A protein surface that mixes greasy side chains with charged and polar ones sets a binder two tasks at once: covering the hydrocarbon closely, and finding partners for any polar groups it takes out of water. A site formed from helices, strands and loops of a DRBM domain-containing protein from Toxicofera posed this problem for a nanobody (VHH).

The target sequence was: MNALMRLNQIRPGLQYKLLSQSGPVHAPVFTMSVDVDGTTYEASGPSKKTAKLHVAMELLPHILEGCEFDPR

The starting nanobody was: QVQLQESGGGLVQAGGSLRLSCAASGTTFSLLSMGWYRQAPGKQREWVAGIFSDGGTIYADFVKGRFTISRDNAKNTVFLQMNSLKPEDTAVYYCNRLVGRRSLSKLPWGKGTQVTVSS

Modelled complex:
Amino acid sequence: MNALMRLNQIRPGLQYKLLSQSGPVHAPVFTMSVDVDGTTYEASGPSKKTAKLHVAMELLPHILEGCEFDPR
Amino acid sequence: QVQLQESGGGLVQAGGSLRLSCAASGTTFSLLSMGWYRQAPGKQREWVAGIFSDGGTIYADFVKGRFTISRDNAKNTVFLQMNSLKPEDTAVYYCNRLVGRRSLSKLPWGKGTQVTVSS
Repeated sequence: MNALMRLNQIRPGLQYKLLSQSGPVHAPVFTMSVDVDGTTYEASGPSKKTAKLHVAMELLPHILEGCEFDPR
Repeated sequence: QVQLQESGGGLVQAGGSLRLSCAASGTTFSLLSMGWYRQAPGKQREWVAGIFSDGGTIYADFVKGRFTISRDNAKNTVFLQMNSLKPEDTAVYYCNRLVGRRSLSKLPWGKGTQVTVSS
């Protein structure tokens, strides 16, 4: 089970967005993002799926440790 | 109706080790992913470690390789092996489903097990 599947178990319904696609046709770079609790997480990879996986890997510990808004 | 029973805590000197156990029962709680959490006096409960249904593990940054989460599905038990303990690890340790921090208040919590690390 990869990070995308693990993240979905903890926080279902996240909406990933394609921010950009660059590089040559045979070696593209995709940048995907997700907004969670007012914070944007983004990452890149050679495919949309891999970019999403990298976003999930970054987001998992933050979701578990907390992304708290702390009003005074 | 989920029931959680944490055990294995105690008093240990800094640098020591403890192995915590969590017995889980109930059809709702026999779920896919489990975690350990801790709460020190005057602080909010914080996530320590998680284990997914496929056995994959994830740890809070402060663990830095000192703790190992594992599970025995035949016994519906989750473990936390804690090595190289520090005084700052002193807390009541709880097990529960692995959820995001915003969802912790929705969970039923057990009594926990006290871990005290002295210098």

All structures and effects on binding described here came from computational prediction, and none was measured. Numbering runs sequentially along each chain and follows no antibody scheme. Each variant was made by swapping residues in the best nanobody so far, called the baseline, and was compared with it. The starting design could not be placed on the target with confidence.

Predicted binding by the S53T+V99A+R102S variant resembled that of the baseline. The swaps added a methyl group in CDR2, and trimmed a side chain and removed a positive charge in CDR3. Neither design settled into a reliable pose, so there were no contacts to interpret, and the starting sequence stayed.

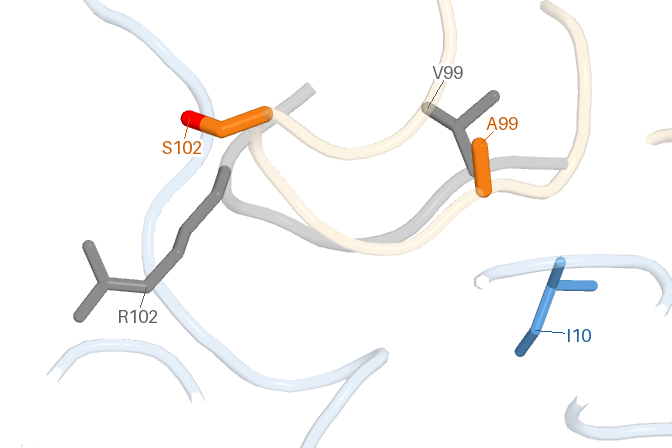
The V99A and R102S swaps near target Ile10, with the old binder overlaid on the new pose; old side chains are gray, new ones orange and target residues blue. In every panel, a dashed line is a polar contact in that particular model; only those that persist from model to model count as bonds in the text.

After R102S alone, the binder was expected to match the baseline in affinity. Exchanging this long CDR3 cation for a small hydroxyl left the placement just as uncertain, and the swap was set aside.

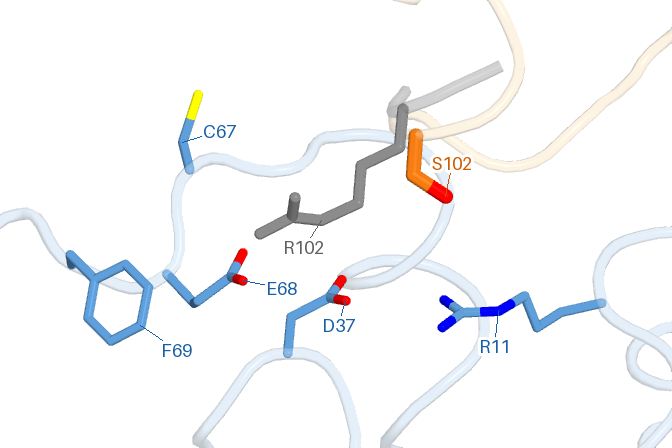
R102S with target Arg11, Asp37, Cys67, Glu68 and Phe69.

The binder bearing R101N was modelled to engage the target about as tightly as the baseline did. A neutral amide replaced the neighbouring CDR3 arginine, again without yielding a dependable pose, so the baseline stood.

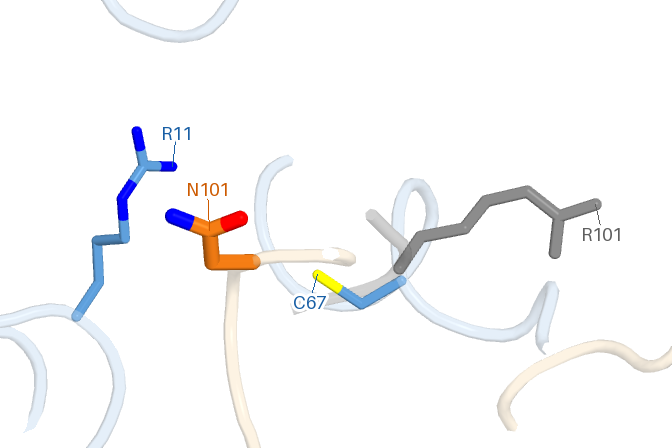
R101N near target Arg11 and Cys67, with the old binder overlaid on the new pose.

With D54G introduced, the computed affinity fell. Glycine removed a carboxylate from CDR2 and would have loosened its backbone. Either could have mattered, but no trustworthy contacts existed to explain the loss, and Asp54 was kept.

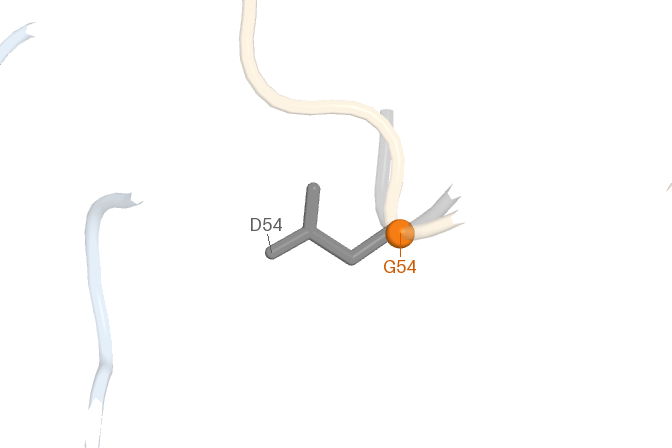
D54G with the old binder overlaid on the new pose, and no target residue close enough to draw.

Once S53T+Y59I+G100A was in the sequence, predicted affinity was higher, and a credible pose appeared. The binder's Thr53, in CDR2, hydrogen-bonded to Gln9 on a target helix. Its Ala100, in CDR3, grazed target Ile10 and Ile63, while Ile59 in CDR2 made no consistent contact. Threonine and alanine restrict the backbone more than serine and glycine do, which may have helped the loops settle. No swap could take sole credit, however, and S53T had already appeared in a variant that brought no gain. All three entered the baseline.

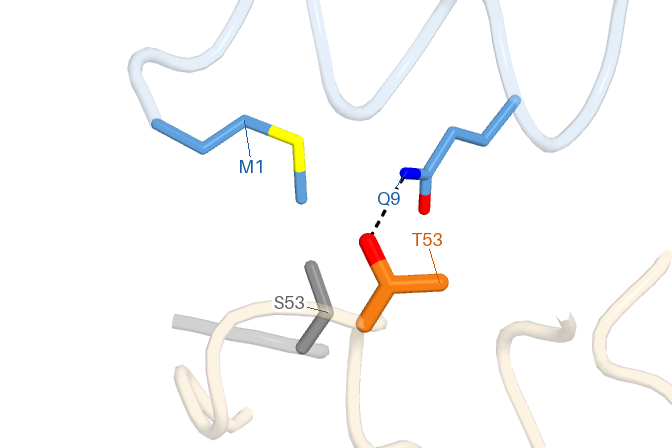
S53T with target Met1 and Gln9.

The predicted effect of F52L+L98R on binding was strongly unfavorable. In the baseline, Phe52 of CDR2 lay against the target's Met1, Arg6, Ile10 and Leu60, and Leu98 of CDR3 against its Ile10 and Leu64. The variant lost its defined pose and was dropped. Shrinking an aromatic side chain and bringing a charge to a greasy patch were both plausible causes.

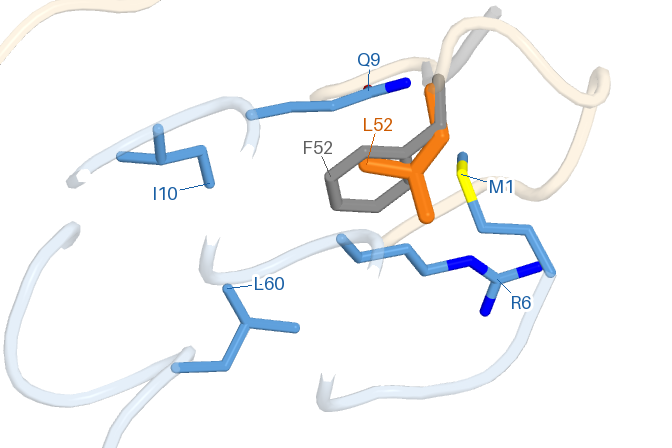
F52L with target Met1, Arg6, Gln9, Ile10 and Leu60, the variant overlaid on the earlier pose.

Modelled binding by the S33G+A100R variant trailed the baseline by a wide margin. The binder's Ser33, in CDR1, had hydrogen-bonded to target Gln9, and its Ala100 had sat at the edge of target Ile10 and Ile63. No reliable pose survived. Glycine may have left a gap, or arginine may have been too bulky and polar for its surroundings. Neither swap was kept.

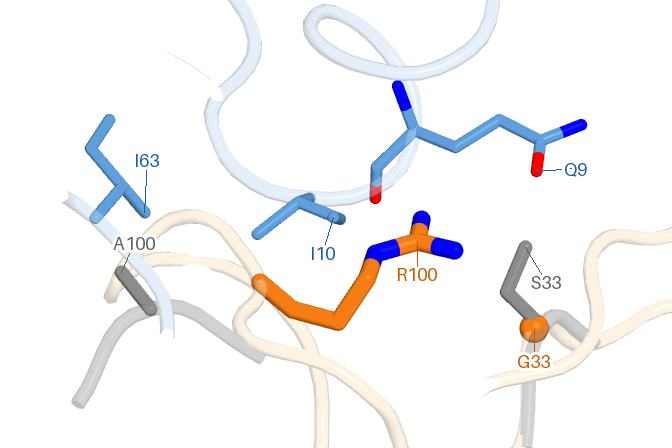
S33G and A100R with target Gln9, Ile10 and Ile63, the variant overlaid on the earlier pose.

After F52L+R101S, the binder was predicted to suffer a large loss in affinity, and its placement became uncertain. Besides giving up the Phe52 ring, this discarded variant shortened the binder's Arg101, which had rested on target Glu65 and Gly66 and shared a main-chain hydrogen bond with Ile63. Both variants carrying F52L had fared badly, suggesting that the ring mattered, although the swap was never tested alone.

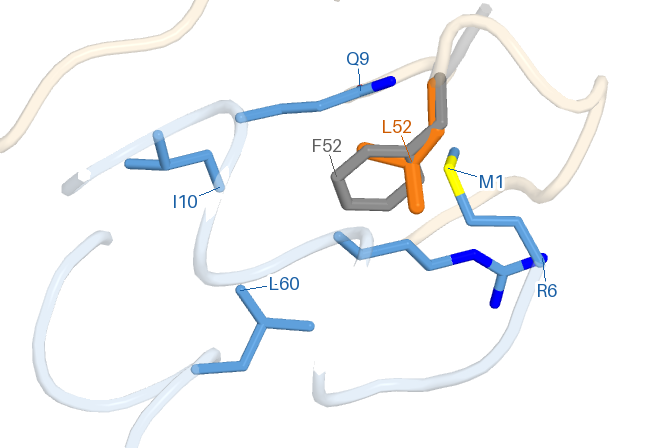
F52L beside target Met1, Arg6, Gln9, Ile10 and Leu60, with this variant superimposed on the earlier pose.

The binder bearing S33I+L98V+S105R was expected to engage the target less tightly than the baseline did. Isoleucine put bulk where the binder's Ser33 had bonded to target Gln9, and valine shortened the side chain that reached target Ile10 and Leu64. Ser105, in CDR3, had made no lasting contact. With no clear pose remaining, the loss could not be apportioned, and the baseline stayed.

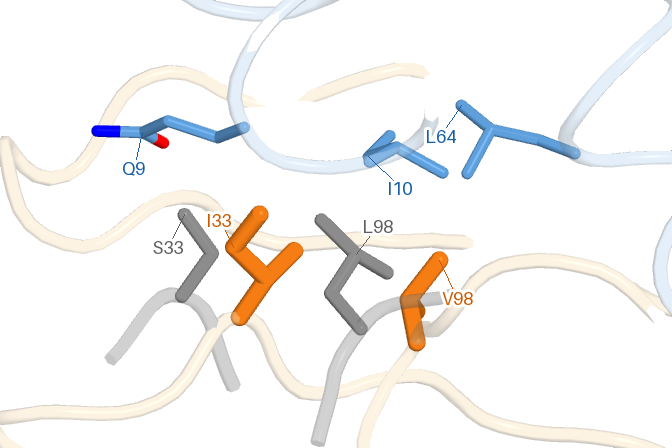
S33I and L98V with target Gln9, Ile10 and Leu64.

With I58V introduced, predicted affinity fell. Ile58, in CDR2, had nestled against the target's Leu60 and Leu64, whereas the valine variant could not be placed reliably. The two side chains differ by a single carbon, so the likely lesson was that this hydrophobic contact needed the full reach of isoleucine, which was retained.

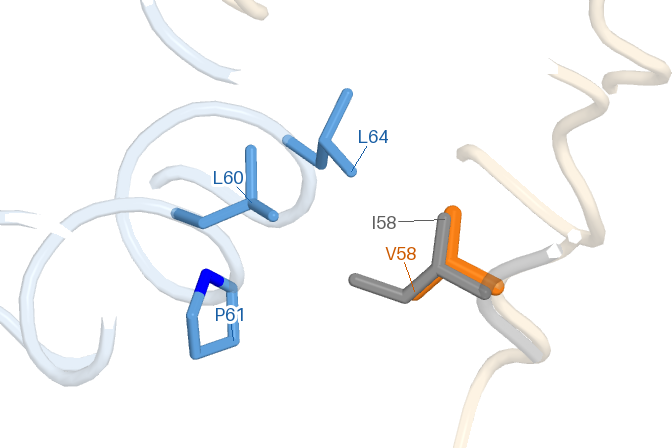
I58V with target Leu60, Pro61 and Leu64.

Once S33A+R102S was in the sequence, computed affinity was higher. The binder's Arg102 had formed a salt bridge with target Asp37, but had also lain near the like charge of target Arg11. Ser102 hydrogen-bonded to Asp37 without that repulsion. Ala33 gave up the serine's bond to target Gln9 and only brushed Gln9 and Ile10, yet the binder's Phe52 and Thr53 now pressed against Gln9, and Thr53 gained a backbone hydrogen bond to it.

R102S had been neutral in the starting design, perhaps because relieving a repulsion helps only once a pose exists. The gain could equally have come from S33A, and both swaps were carried forward.

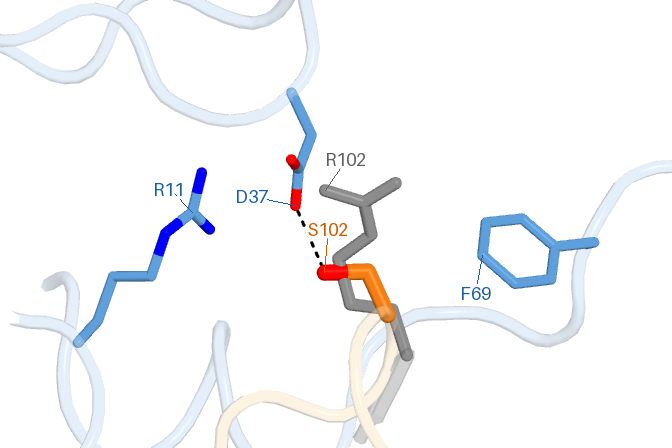
R102S with target Arg11, Asp37 and Phe69.

For L98I, the predicted effect on binding was strongly unfavorable. The binder's Leu98 had covered target Ile10 and Leu64, and its isomer left no dependable pose. Since size and greasiness were essentially unchanged, shape was the probable cause: isoleucine branches right next to the backbone, as did the valine tried here earlier. The swap was rejected.

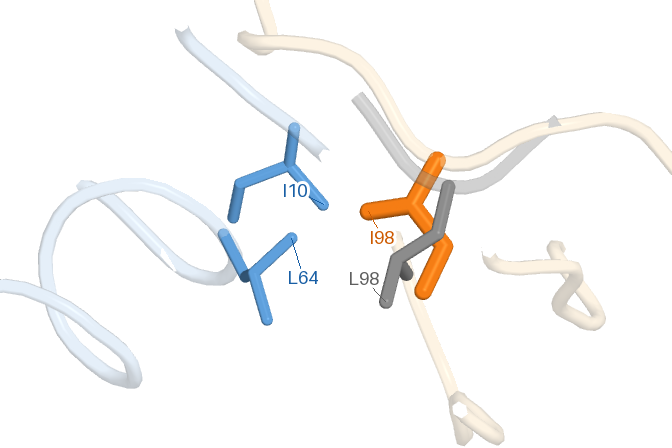
L98I with target Ile10 and Leu64, the variant overlaid on the earlier pose.

Predicted binding by the T53Q+R97S+R101Y variant trailed that of the baseline, and the pose shifted. The binder's Gln53 still hydrogen-bonded to target Gln9 but lacked threonine's packing and backbone bond. In CDR3, Ser97 lost arginine's faint touch on Gln9, and Tyr101 lay against target Arg11 instead of holding Ile63 and Gly66.

The binder's framework residues Tyr37 and Arg45 reached target Phe69, and its Phe52 picked up Met1. However, Phe52 left target Gln9 and Leu60, and Ser102 lost its bond to target Asp37. The new contacts apparently did not repay the old, and the baseline stood.

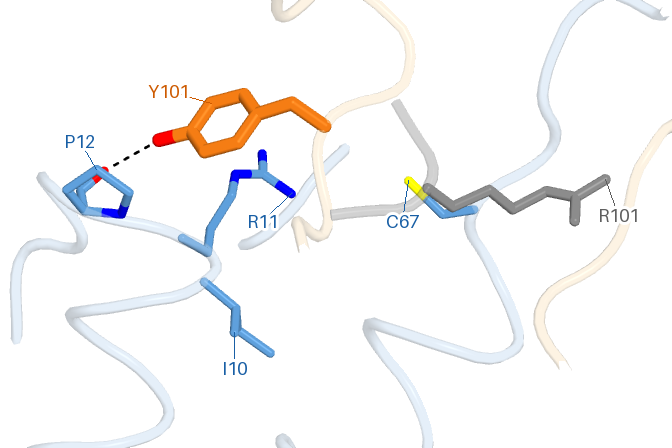
R101Y with target Ile10, Arg11, Pro12 and Cys67, the old binder overlaid on the new pose.

After L98F, the binder was predicted to show a large gain in affinity. Its Phe98 rested on target Ile10 and no longer on Leu64, so the explanation seemed to lie in the accompanying shift of pose. The framework's Trp47 moved from target Glu65 onto the hydrophobic Ile63 and Cys67, and the binder's Phe52 gained packing on Ile10 while leaving Leu60. The binder's Asp61 also escaped the like charge of target Glu65.

Phenylalanine, like leucine, has no branch next to the backbone, and its broad ring may have seated the whole interface better. This variant became the baseline.

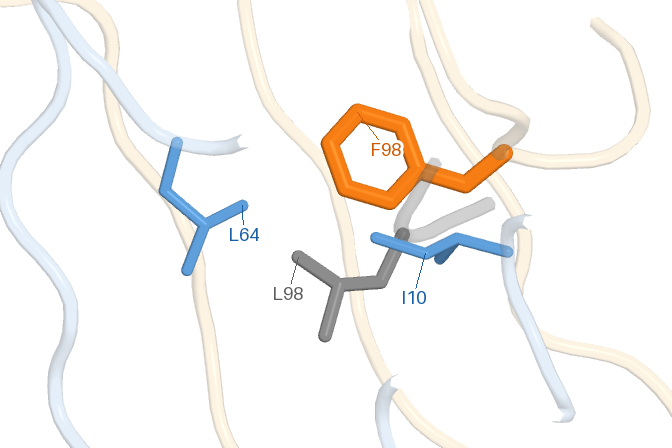
L98F with target Ile10 and Leu64.

The binder bearing D54L+V99I was modelled to engage the target far less tightly than the baseline did. Its Asp54 had lain against target Met1 and formed a salt bridge with Arg6, while its Val99 only skimmed Ile10. Leucine cannot pair with a cation, which could explain why the pose dissolved, although the extra bulk at position 99 may have contributed. Both swaps were dropped.

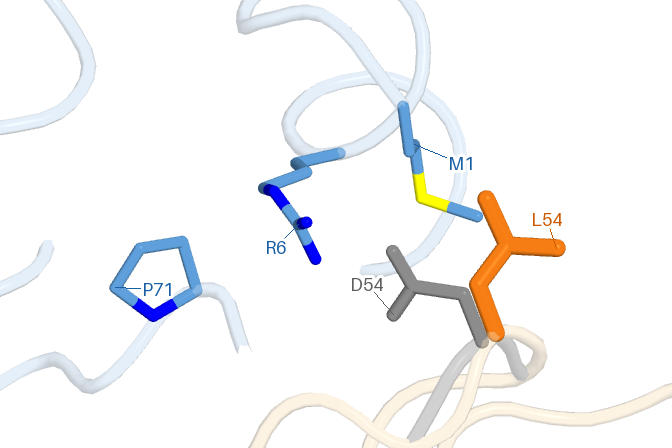
D54L with target Met1, Arg6 and Pro71, the variant overlaid on the earlier pose.

With I58V+F98L+A100G introduced, computed affinity fell sharply. The binder's Ile58 had been packed against target Leu64, Cys67 and Phe69, but Val58 merely grazed Leu64. Leu98 returned to target Ile10 and Leu64. Gly100 kept only a light touch on target Ile10 and Ile63, losing alanine's main-chain bond to Ile10 and its contact with Arg11.

The pose slid toward its earlier arrangement. The binder's Trp47 left target Ile63 and Cys67 for Glu65, its Asp61 approached that same acid, and its Phe52 lost Phe69, although Arg101 regained its main-chain bond with Ile63. This agreed with the single swaps at positions 58 and 98, left the share of A100G unknown, and did not change the baseline.

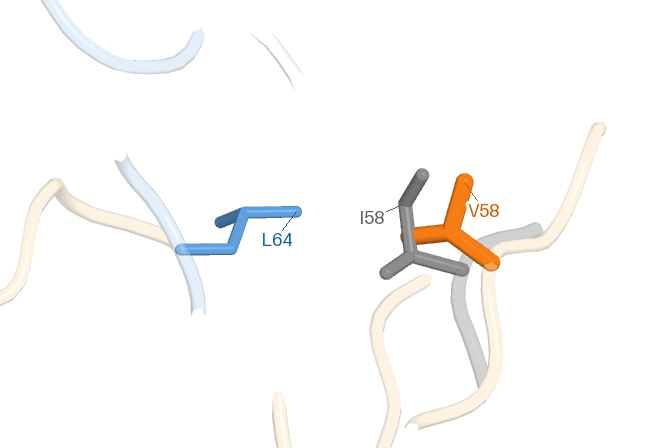
I58V with target Leu64, the old binder overlaid on the new pose.

Once T57D+V99P was in the sequence, predicted affinity was much lower, and no reliable pose remained. Thr57, in CDR2, had shared a main-chain hydrogen bond with Asp70 on a target strand, so an aspartate there may have set acid against acid. Proline at binder position 99 could also have distorted CDR3 beside target Ile10. The variant was discarded.

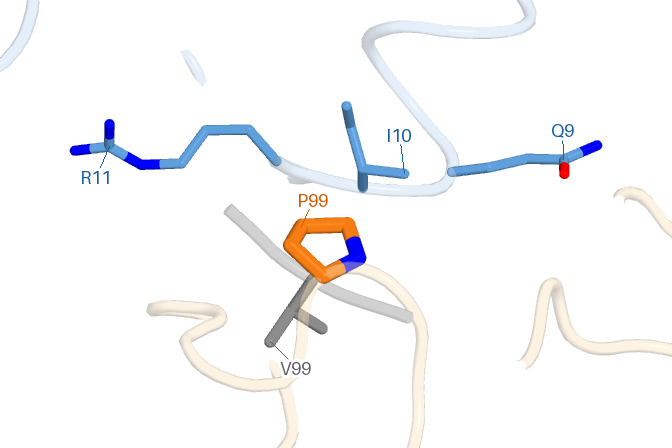
V99P with target Gln9, Ile10 and Arg11, the variant overlaid on the earlier pose.

The predicted effect of A33P+D54Y+G55P was strongly unfavorable, and the binder's placement again became uncertain. Its Ala33 had packed against target Gln9, its Asp54 had paired with Arg6, and its Gly55 had made no regular contact. Tyrosine removed the charge pairing, and the prolines may have forced CDR1 and CDR2 out of shape. None of the swaps was kept.

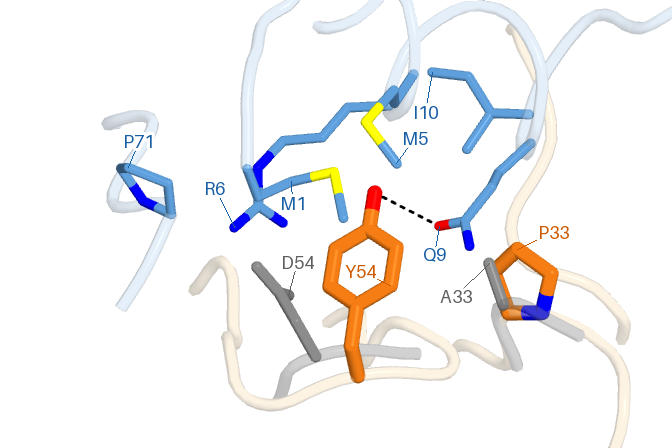
A33P and D54Y with target Met1, Met5, Arg6, Gln9, Ile10 and Pro71.

The best design overall was therefore the L98F variant, which carried S33A+S53T+Y59I+L98F+G100A+R102S relative to the start. It was predicted to bind far better than the starting nanobody, through a confidently modelled interface.

Its sequence was: QVQLQESGGGLVQAGGSLRLSCAASGTTFSLLAMGWYRQAPGKQREWVAGIFTDGGTIIADFVKGRFTISRDNAKNTVFLQMNSLKPEDTAVYYCNRFVARSSLSKLPWGKGTQVTVSS

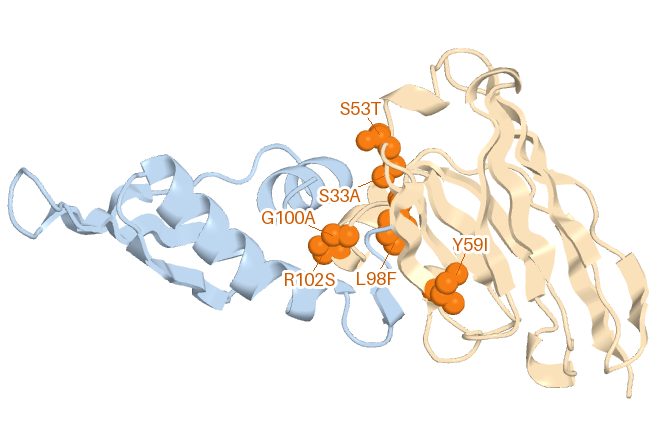
The whole final complex, with the target pale blue, the binder pale orange and the side chains that differ from the start as orange spheres.

The predictions favored a binder that covered the target's hydrophobic residues with well-fitted side chains. Phe52 and Phe98 of the binder lay on target Ile10, while its Trp47 and Ile58 together covered target Ile63, Leu64, Cys67 and Phe69. The clearest evidence came from single swaps: phenylalanine was preferred to leucine and leucine to isoleucine at position 98, and isoleucine to valine at position 58.

Around that core, the favored design placed a small Ala33 and a hydrogen-bonding Thr53 against target Gln9, an acidic Asp54 against Arg6, and a neutral Ser102 against Asp37. Its Arg101 bonded to the backbone of target Ile63 and Glu65. Main-chain hydrogen bonds joined binder Thr57, Ile59, Asp61 and Ala100 to target Asp70, Glu68, Gly66 and Ile10, respectively.

The predictions disfavored branching next to the backbone at binder position 98, shortening Ile58 and removing the acid at position 54. With less certainty, because the swaps came in groups, they also argued against shrinking Phe52, adding bulk at positions 33 and 100, putting prolines in the binding loops, burying charge near target Ile10, and placing like charges beside target Arg11, Glu65 or Asp70.